Minibinder variants against a Thermobifida ATPase domain

A histidine on a loop, next to a tryptophan, marks one end of this site on a Thermobifida histidine kinase/HSP90-like ATPase domain-containing protein. The rest lies largely on strands bearing aromatic and arginine side chains. All structures and effects on binding here are computed, judged from a model's assessment of the interface rather than measured.

Target sequence: MSLHAAHPLHPTQSARARWFPGRPGSISQVRRFIAEELPSHPRQDDAILLTSELATNAIEHTRSGQHGDGFFVTVEHTCTEIVRITVHDSGNRQQTPHVTKPETDDEHGRGLFIVDALADRWGSRKGWHGQETWFEI

Starting binder, 63 residues: SFEERYQKLLQKFYKKMEEAYEKNGGSLTIEQLQDVFDKFADKIEDPDLKEEFKSYQRDVLGQ

In silico complex, binder last:
């Protein structure tokens, strides 16, 4: 069974990305980036909240918070009103890649609990160089 | 060690990323990001470091 079966249902129409240093001071910049990318979106506040939670996870719980490291945030606008936001962090160590299913309770940290509660869809994937977590609103 | 050399490489890359964002108003399109990755990868002389960096690029860009 393909692990990619849970990947995007909607074609990306445009996308912008930004790298942030893994410091607490970056959270305000992350919030500003999301606000600027979603200036009239009815769920802008949810997107800001969820991205802040994922960025805080990256800073506090992964190598992204180590000196000189950081994380990426990507905002993808689809052909519909759906927006997909992805945070790619450095993980904790190189590990075998896998996809985290949205229903997995073991993947419900405090940040993922709120993502599961508010996002239309979400997922997570560990690669050799870190982890990406994405959600759609 | 390889890991130490790779981490030094990544620090140079992150500096290039910061410069690119400053020049472009605080964000990049995916095409611009891909170009930064591609140009940096092209300058890596050590083939083992280059392959590791290209693997990183694929992870970040979802390719």
């Amino acid at each position: 069974m393909s692990l990619h079966a849970a990947h995007p249902l909607h074609p990306t129409q445009s996308a912008r990305a930004r790298w942030f240093p893994g410091r607490p001071g970056s959270i305000s910049q992350v919030r500003r980036f999301i606000a600027e990318e979603l200036p009239s979106h009815p769920r802008q506040d949810d997107a800001i909240l969820l991205t802040s939670e994922l960025a805080t996870n990256a800073i506090e719980h992964t190598r992204s918070g180590q000196h000189g490291d950081g994380f990426f945030v990507t905002v993808e606008h689809t052909c519909t009103e759906i927006v997909r936001i992805t945070v790619h962090d450095s993980g904790n160590r190189q590990q075998t890649p896998h996809v985290t299913k949205p229903e997995t309770d073991d993947e419900h940290g405090r940040g993922l609990f709120i993502v599961d509660a508010l996002a239309d869809r979400w997922g997570s994937r560990k690669g050799w160089h870190g982890q990406e977590t994405w959600f759609e609103i | 060690s390889f890991e130490e050399r790779y981490q030094k490489l990544l620090q140079k890359f992150y500096k290039k990323m910061e410069e690119a964002y400053e020049k472009n108003g605080g964000s990049l399109t995916i095409e611009q990001l891909q170009d930064v990755f591609d140009k940096f990868a092209d300058k890596i002389e050590d083939p083992d470091l280059k392959e590791e960096f290209k693997s990183y690029q694929r992870d970040v860009l979802g390719q």

Binder helix 1 lies against target W19, the following loop hydrogen-bonds to the target's R16–R18 strand, and helix 3 meets target H129. All three helices touch target F72. Each variant is made from the baseline, the best design up to that point.

1. Y14F is evaluated, and this binder is predicted to bind more weakly than the baseline. Both rings rest against target W19 and D69 from helix 1, but binder E18 leaves target W19 and binder S55 loses its hydrogen bond to target H129. The missing hydroxyl may suit the polar surroundings of target D69.

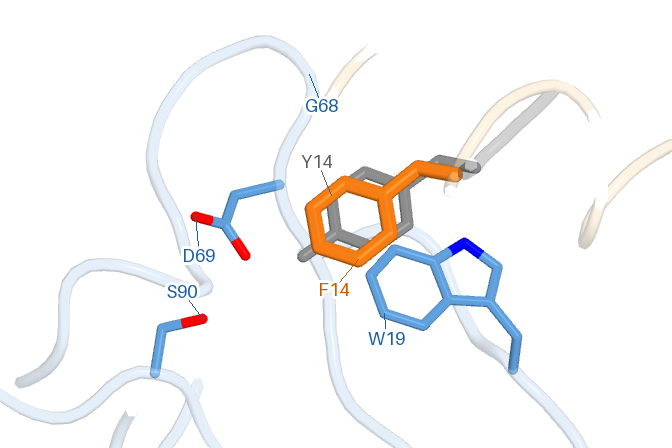
Y14F beside target W19, G68 and D69, with the old side chain gray, the new one orange and target residues blue. Dashes in these pictures mark polar contacts in a single prediction; a bond that most other predictions lack is treated as absent in the text.

2. Variant F13K gives a large loss in predicted affinity. The helix 1 phenylalanine only grazes target F72, yet with lysine the binder cannot be placed reliably. So slight a contact does not explain the loss; the ring may support the binder's own fold.

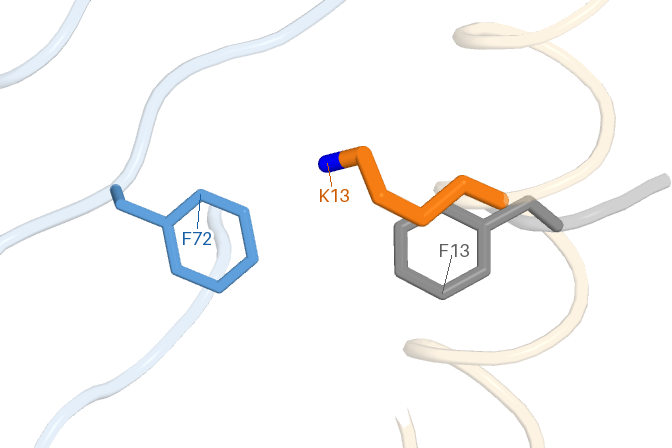
F13K near target F72.

3. With E3M and D59E, the binder is expected to bind far more avidly, and both substitutions enter the baseline. Binder position 3 makes no lasting target contact either way. On helix 3, glutamate gives up aspartate's salt bridge to target R125, keeps the hydrogen bonds to the backbone of target W128 and H129, and settles against target G127–H129. Its extra length may fit this loop better, though neither substitution is tested alone.

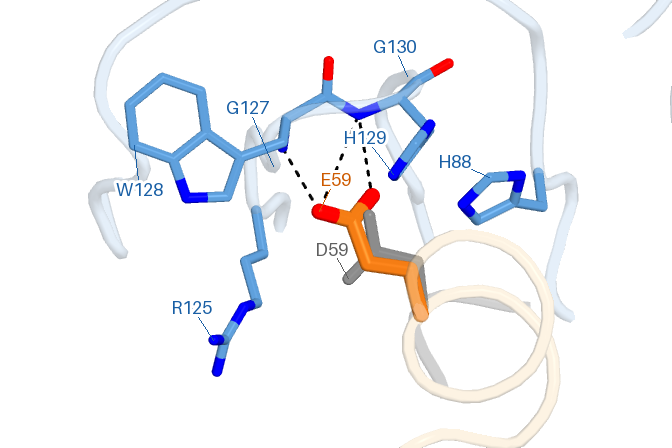
D59E with target R125, G127, W128 and H129.

4. E52H with V60E is flagged for a large predicted affinity loss. Binder position 52 still touches target H129, while position 60, also on helix 3, trades contact with target F72 for a hydrogen bond to target H88. Replacing a nonpolar contact with a charge is plausibly costly, but the two effects are not separated.

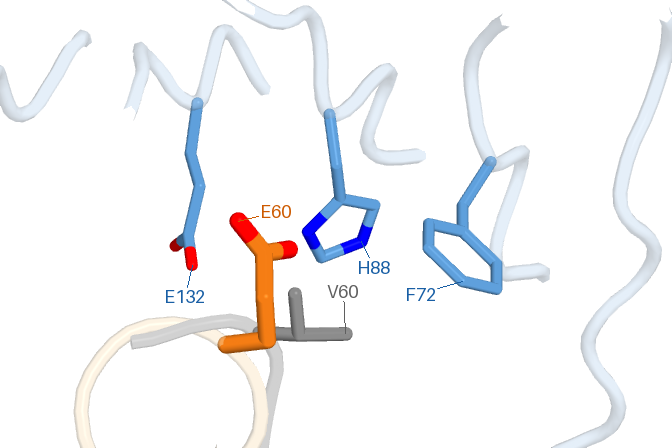
V60E among target F72, H88 and E132.

5. In this model, S55A with Y56R appears to leave the binder much worse at binding. Both original helix 3 residues touch and hydrogen-bond to target H129. Alanine cannot keep serine's bond, and arginine bonds to target S90 and the H129 backbone without reproducing tyrosine's packing. Either loss could be responsible.

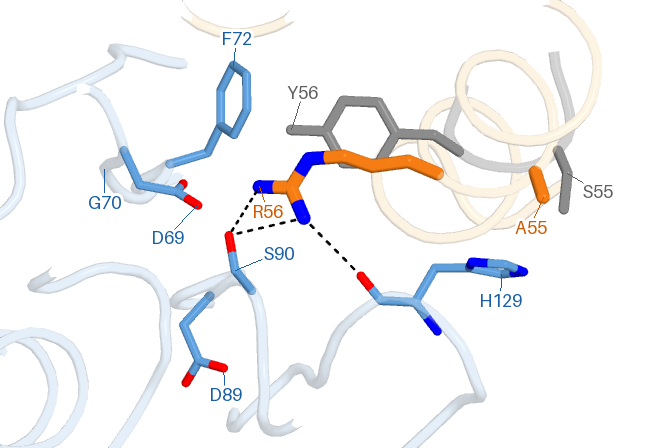
S55A and Y56R with target F72, S90 and H129.

6. Once Y56I is introduced, the binder is predicted to bind far more loosely. Isoleucine still touches target H129, but the hydrogen bonds to it from binder positions 55 and 56 disappear, and binder L33 and F37 leave target F72. Tyrosine may hold the surrounding interface in a way a smaller, branched side chain cannot.

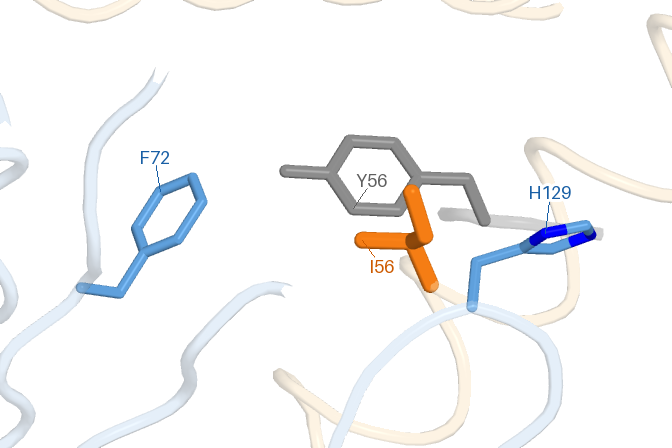
Y56I near target F72 and H129.

7. E59L is evaluated, and modelled binding is much weaker than the baseline's. Leucine touches target H88 instead of the G127–H129 loop, and binder S27 and S55 lose hydrogen bonds too. A hydrocarbon side chain probably makes a poor partner for this loop's polar backbone.

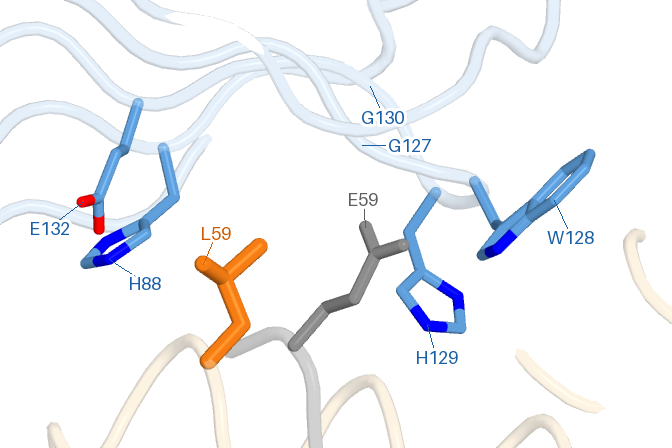
E59L with target H88 and the G127–G130 loop.

8. The variant carrying S27E and E52Q shows a large drop in predicted affinity. Serine in the binder's loop hydrogen-bonds to target R16 and touches target F33, whereas glutamate merely brushes target R18. Binder position 52 moves from target H129 to W128 as the whole binder shifts. Glutamate may be too long for the serine's niche, although E52Q could contribute.

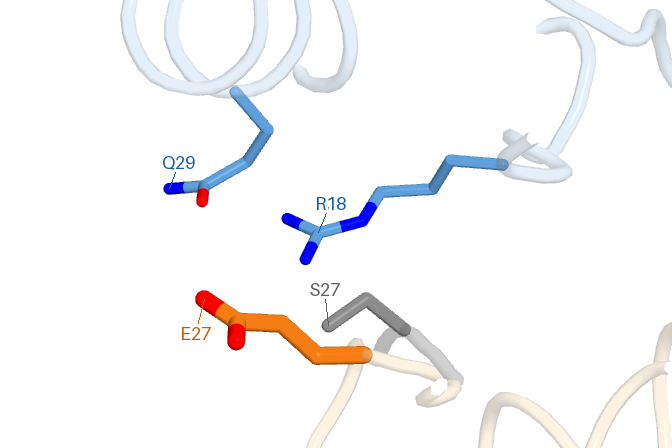
S27E near target R18 and Q29, with the old binder overlaid on the new pose.

9. With Y21W, the binder may well bind less avidly, according to the prediction. The helix 1 tyrosine lies along target A17–W19 and hydrogen-bonds to the W19 backbone. Tryptophan touches target W19 and P21 without that bond, and the binder moves, losing hydrogen bonds from the backbone of its G26 and S27. The larger ring probably fits poorly against the strand.

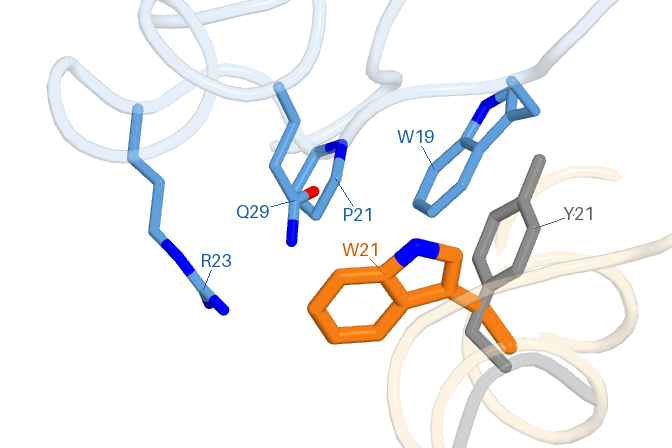
Y21W near target W19 and P21, with the old binder overlaid on the new pose.

10. Y21Q is flagged for a predicted affinity gain and joins the baseline. Glutamine gives up contact with target A17 but stays against target R18 and W19 and keeps the hydrogen bond to the W19 backbone. A slimmer, flexible side chain may make that bond more comfortably than a ring.

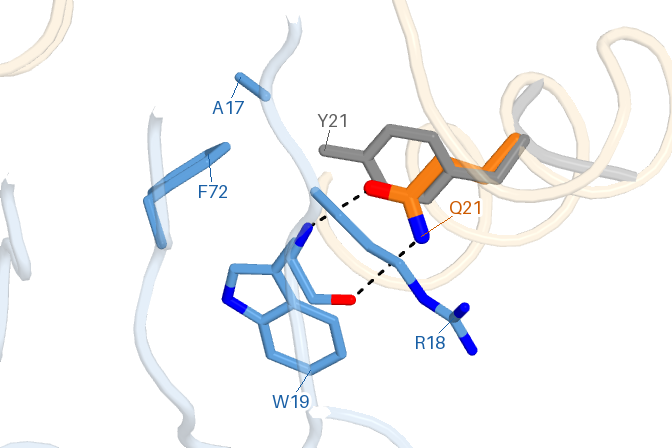
Y21Q along target A17, R18 and W19.

11. In this model, F37L appears to leave binding about the same, so the baseline stands. Leucine on helix 2 loses the ring's contact with target F72. Binder F13 now touches that residue, and binder Y14 and I30 gain hydrogen bonds to the target, which may compensate.

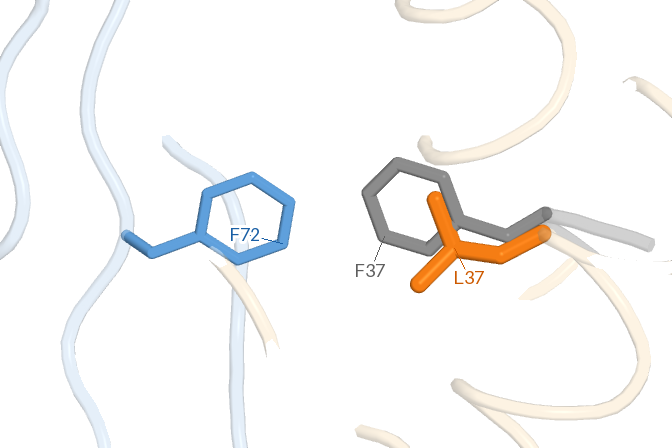
F37L beside target F72.

12. Once S27N is in place, the binder is expected to bind much as before, and serine stays. Asparagine keeps a side-chain hydrogen bond to target R16 and contact with target F33, loses the backbone bond to R16, and adds contact with target R18. A compact polar residue seems sufficient here.

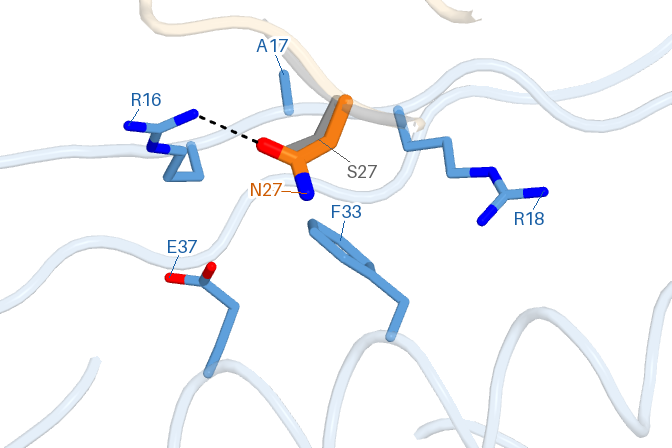
S27N with target R16, R18 and F33.

13. Q32M and F37V are evaluated together; predicted binding roughly matches the baseline's, and neither is kept. These helix 2 positions lose, respectively, a marginal contact with target R16 and packing against target F72. Binder L33 also leaves F72, but binder L61 reaches it, suggesting that several side chains can cover this ring.

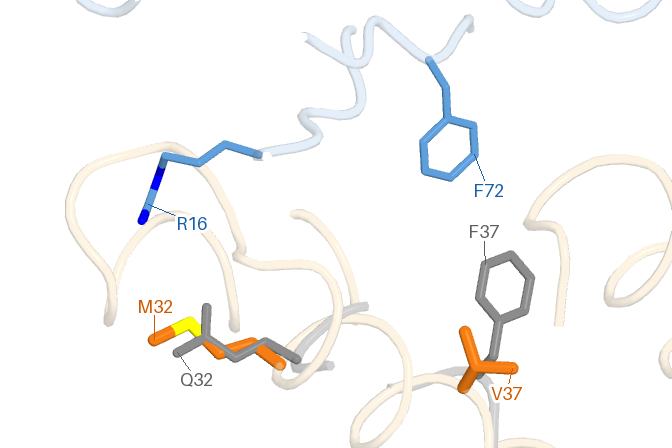
Q32M and F37V with target R16 and F72.

14. Variant E52M comes out near parity in predicted affinity and is not carried forward. Methionine stays against target H129 but lacks glutamate's hydrogen bond to target W128. Neither that bond nor the charge seems essential.

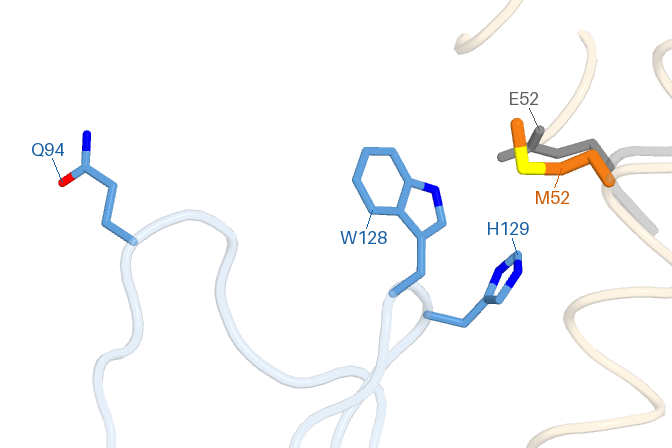
E52M beside target W128 and H129.

15. With Q7R and Y14H, the modelled binder may well bind just as before, leaving the baseline unchanged. Glutamine only skims target R63 and D69, while arginine brings a like charge near R63. Histidine keeps contact with target W19 and exchanges target D69 for a hydrogen bond to the target's G68 backbone. A polar ring may be what position 14 needs, though the substitutions could offset each other.

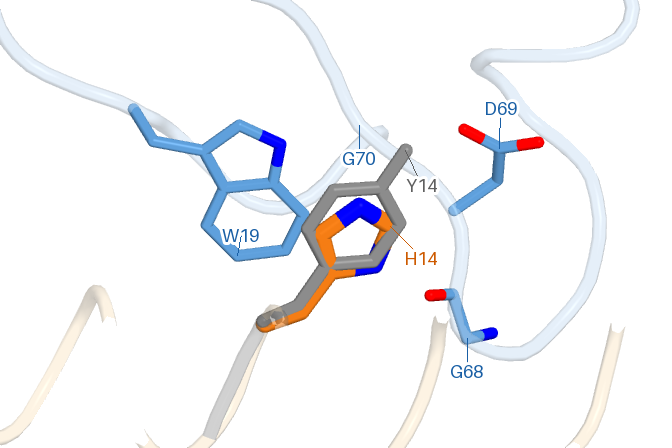
Y14H with target W19, G68 and D69.

16. Q7S with L33R is flagged as roughly neutral for predicted affinity and is not retained. Serine drops glutamine's faint contacts. Arginine on helix 2 touches target F72 as leucine does, reaches target A17 and hydrogen-bonds to target T74. Its hydrocarbon stem may stand in for leucine.

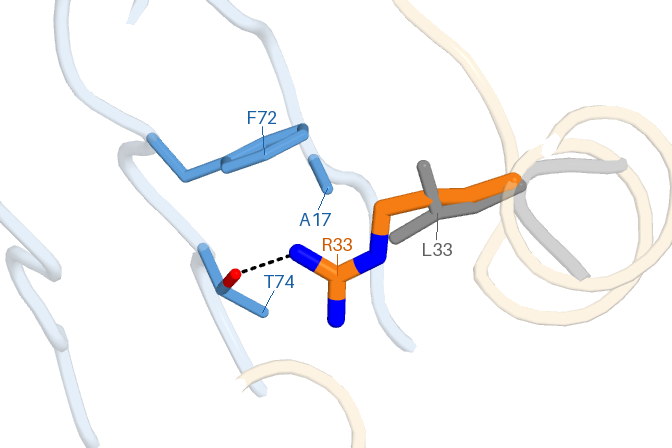
L33R among target A17, F72 and T74.

17. In this model, E59N appears to leave the binder no better or worse at binding, and glutamate stays. Asparagine touches only target H129, without glutamate's hydrogen bonds to the loop backbone. The contacts do not explain this tolerance, but the contrast with leucine suggests that polarity matters more than charge.

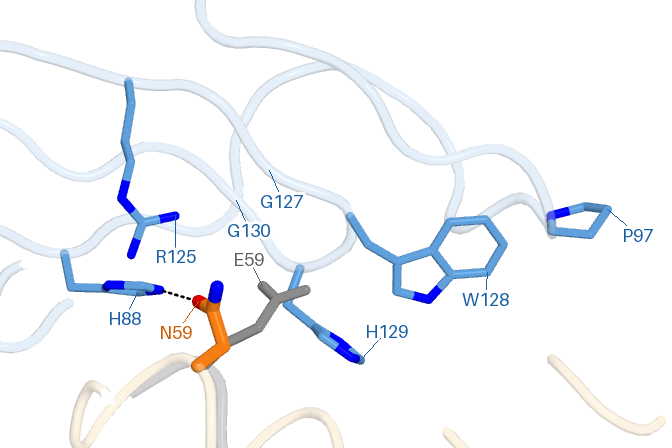
E59N beside target G127, W128 and H129.

18. Once N24H is made, the binder is predicted to bind about as before, and the baseline is kept. Both side chains, at the end of helix 1, scarcely reach target R16, so the interface has little reason to change.

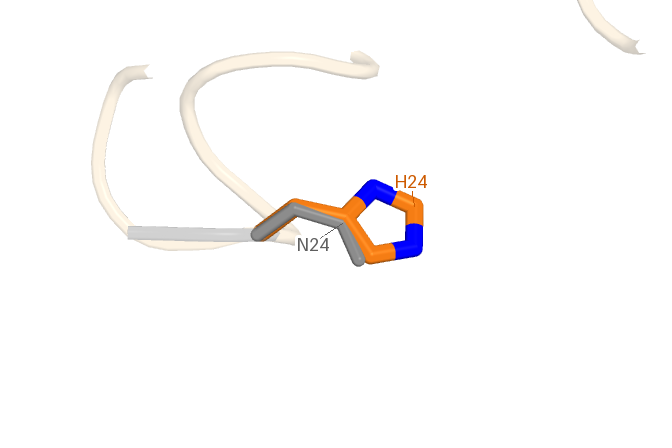
N24H, with no target residue close enough to be drawn.

The best design overall is variant 10, which carries E3M, Y21Q and D59E. Its interface is modelled with confidence, and it is predicted to bind far better than the starting binder.

Final sequence: SFMERYQKLLQKFYKKMEEAQEKNGGSLTIEQLQDVFDKFADKIEDPDLKEEFKSYQREVLGQ

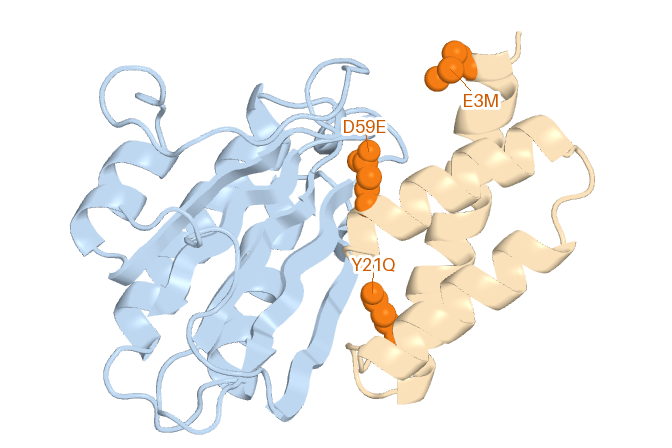
The final complex, with the target pale blue, the binder pale orange and the side chains of E3M, Y21Q and D59E as orange spheres.

At the target's W128–H129 loop, the predictions favor tyrosine at binder position 56 and a polar residue at 59, where glutamate and asparagine fare alike and leucine fares much worse. Along target R16–W19, they favor a slim hydrogen-bonding glutamine at binder position 21, a small polar residue at 27 and a ring with a polar group at 14. Binder F13 is worth keeping despite its slight contact. So are binder S55 and V60, although the evidence for those comes only from paired substitutions.

Coverage of target F72 by binder positions 33 and 37 is more adaptable, and positions 24 and 52 each accept a substitution with little predicted effect. The predictions argue against extra bulk at binder position 21, loss of the ring at 56 and loss of polarity at 14 or 59. They also disfavor lysine at 13 and, less certainly, glutamate at 27 or 60.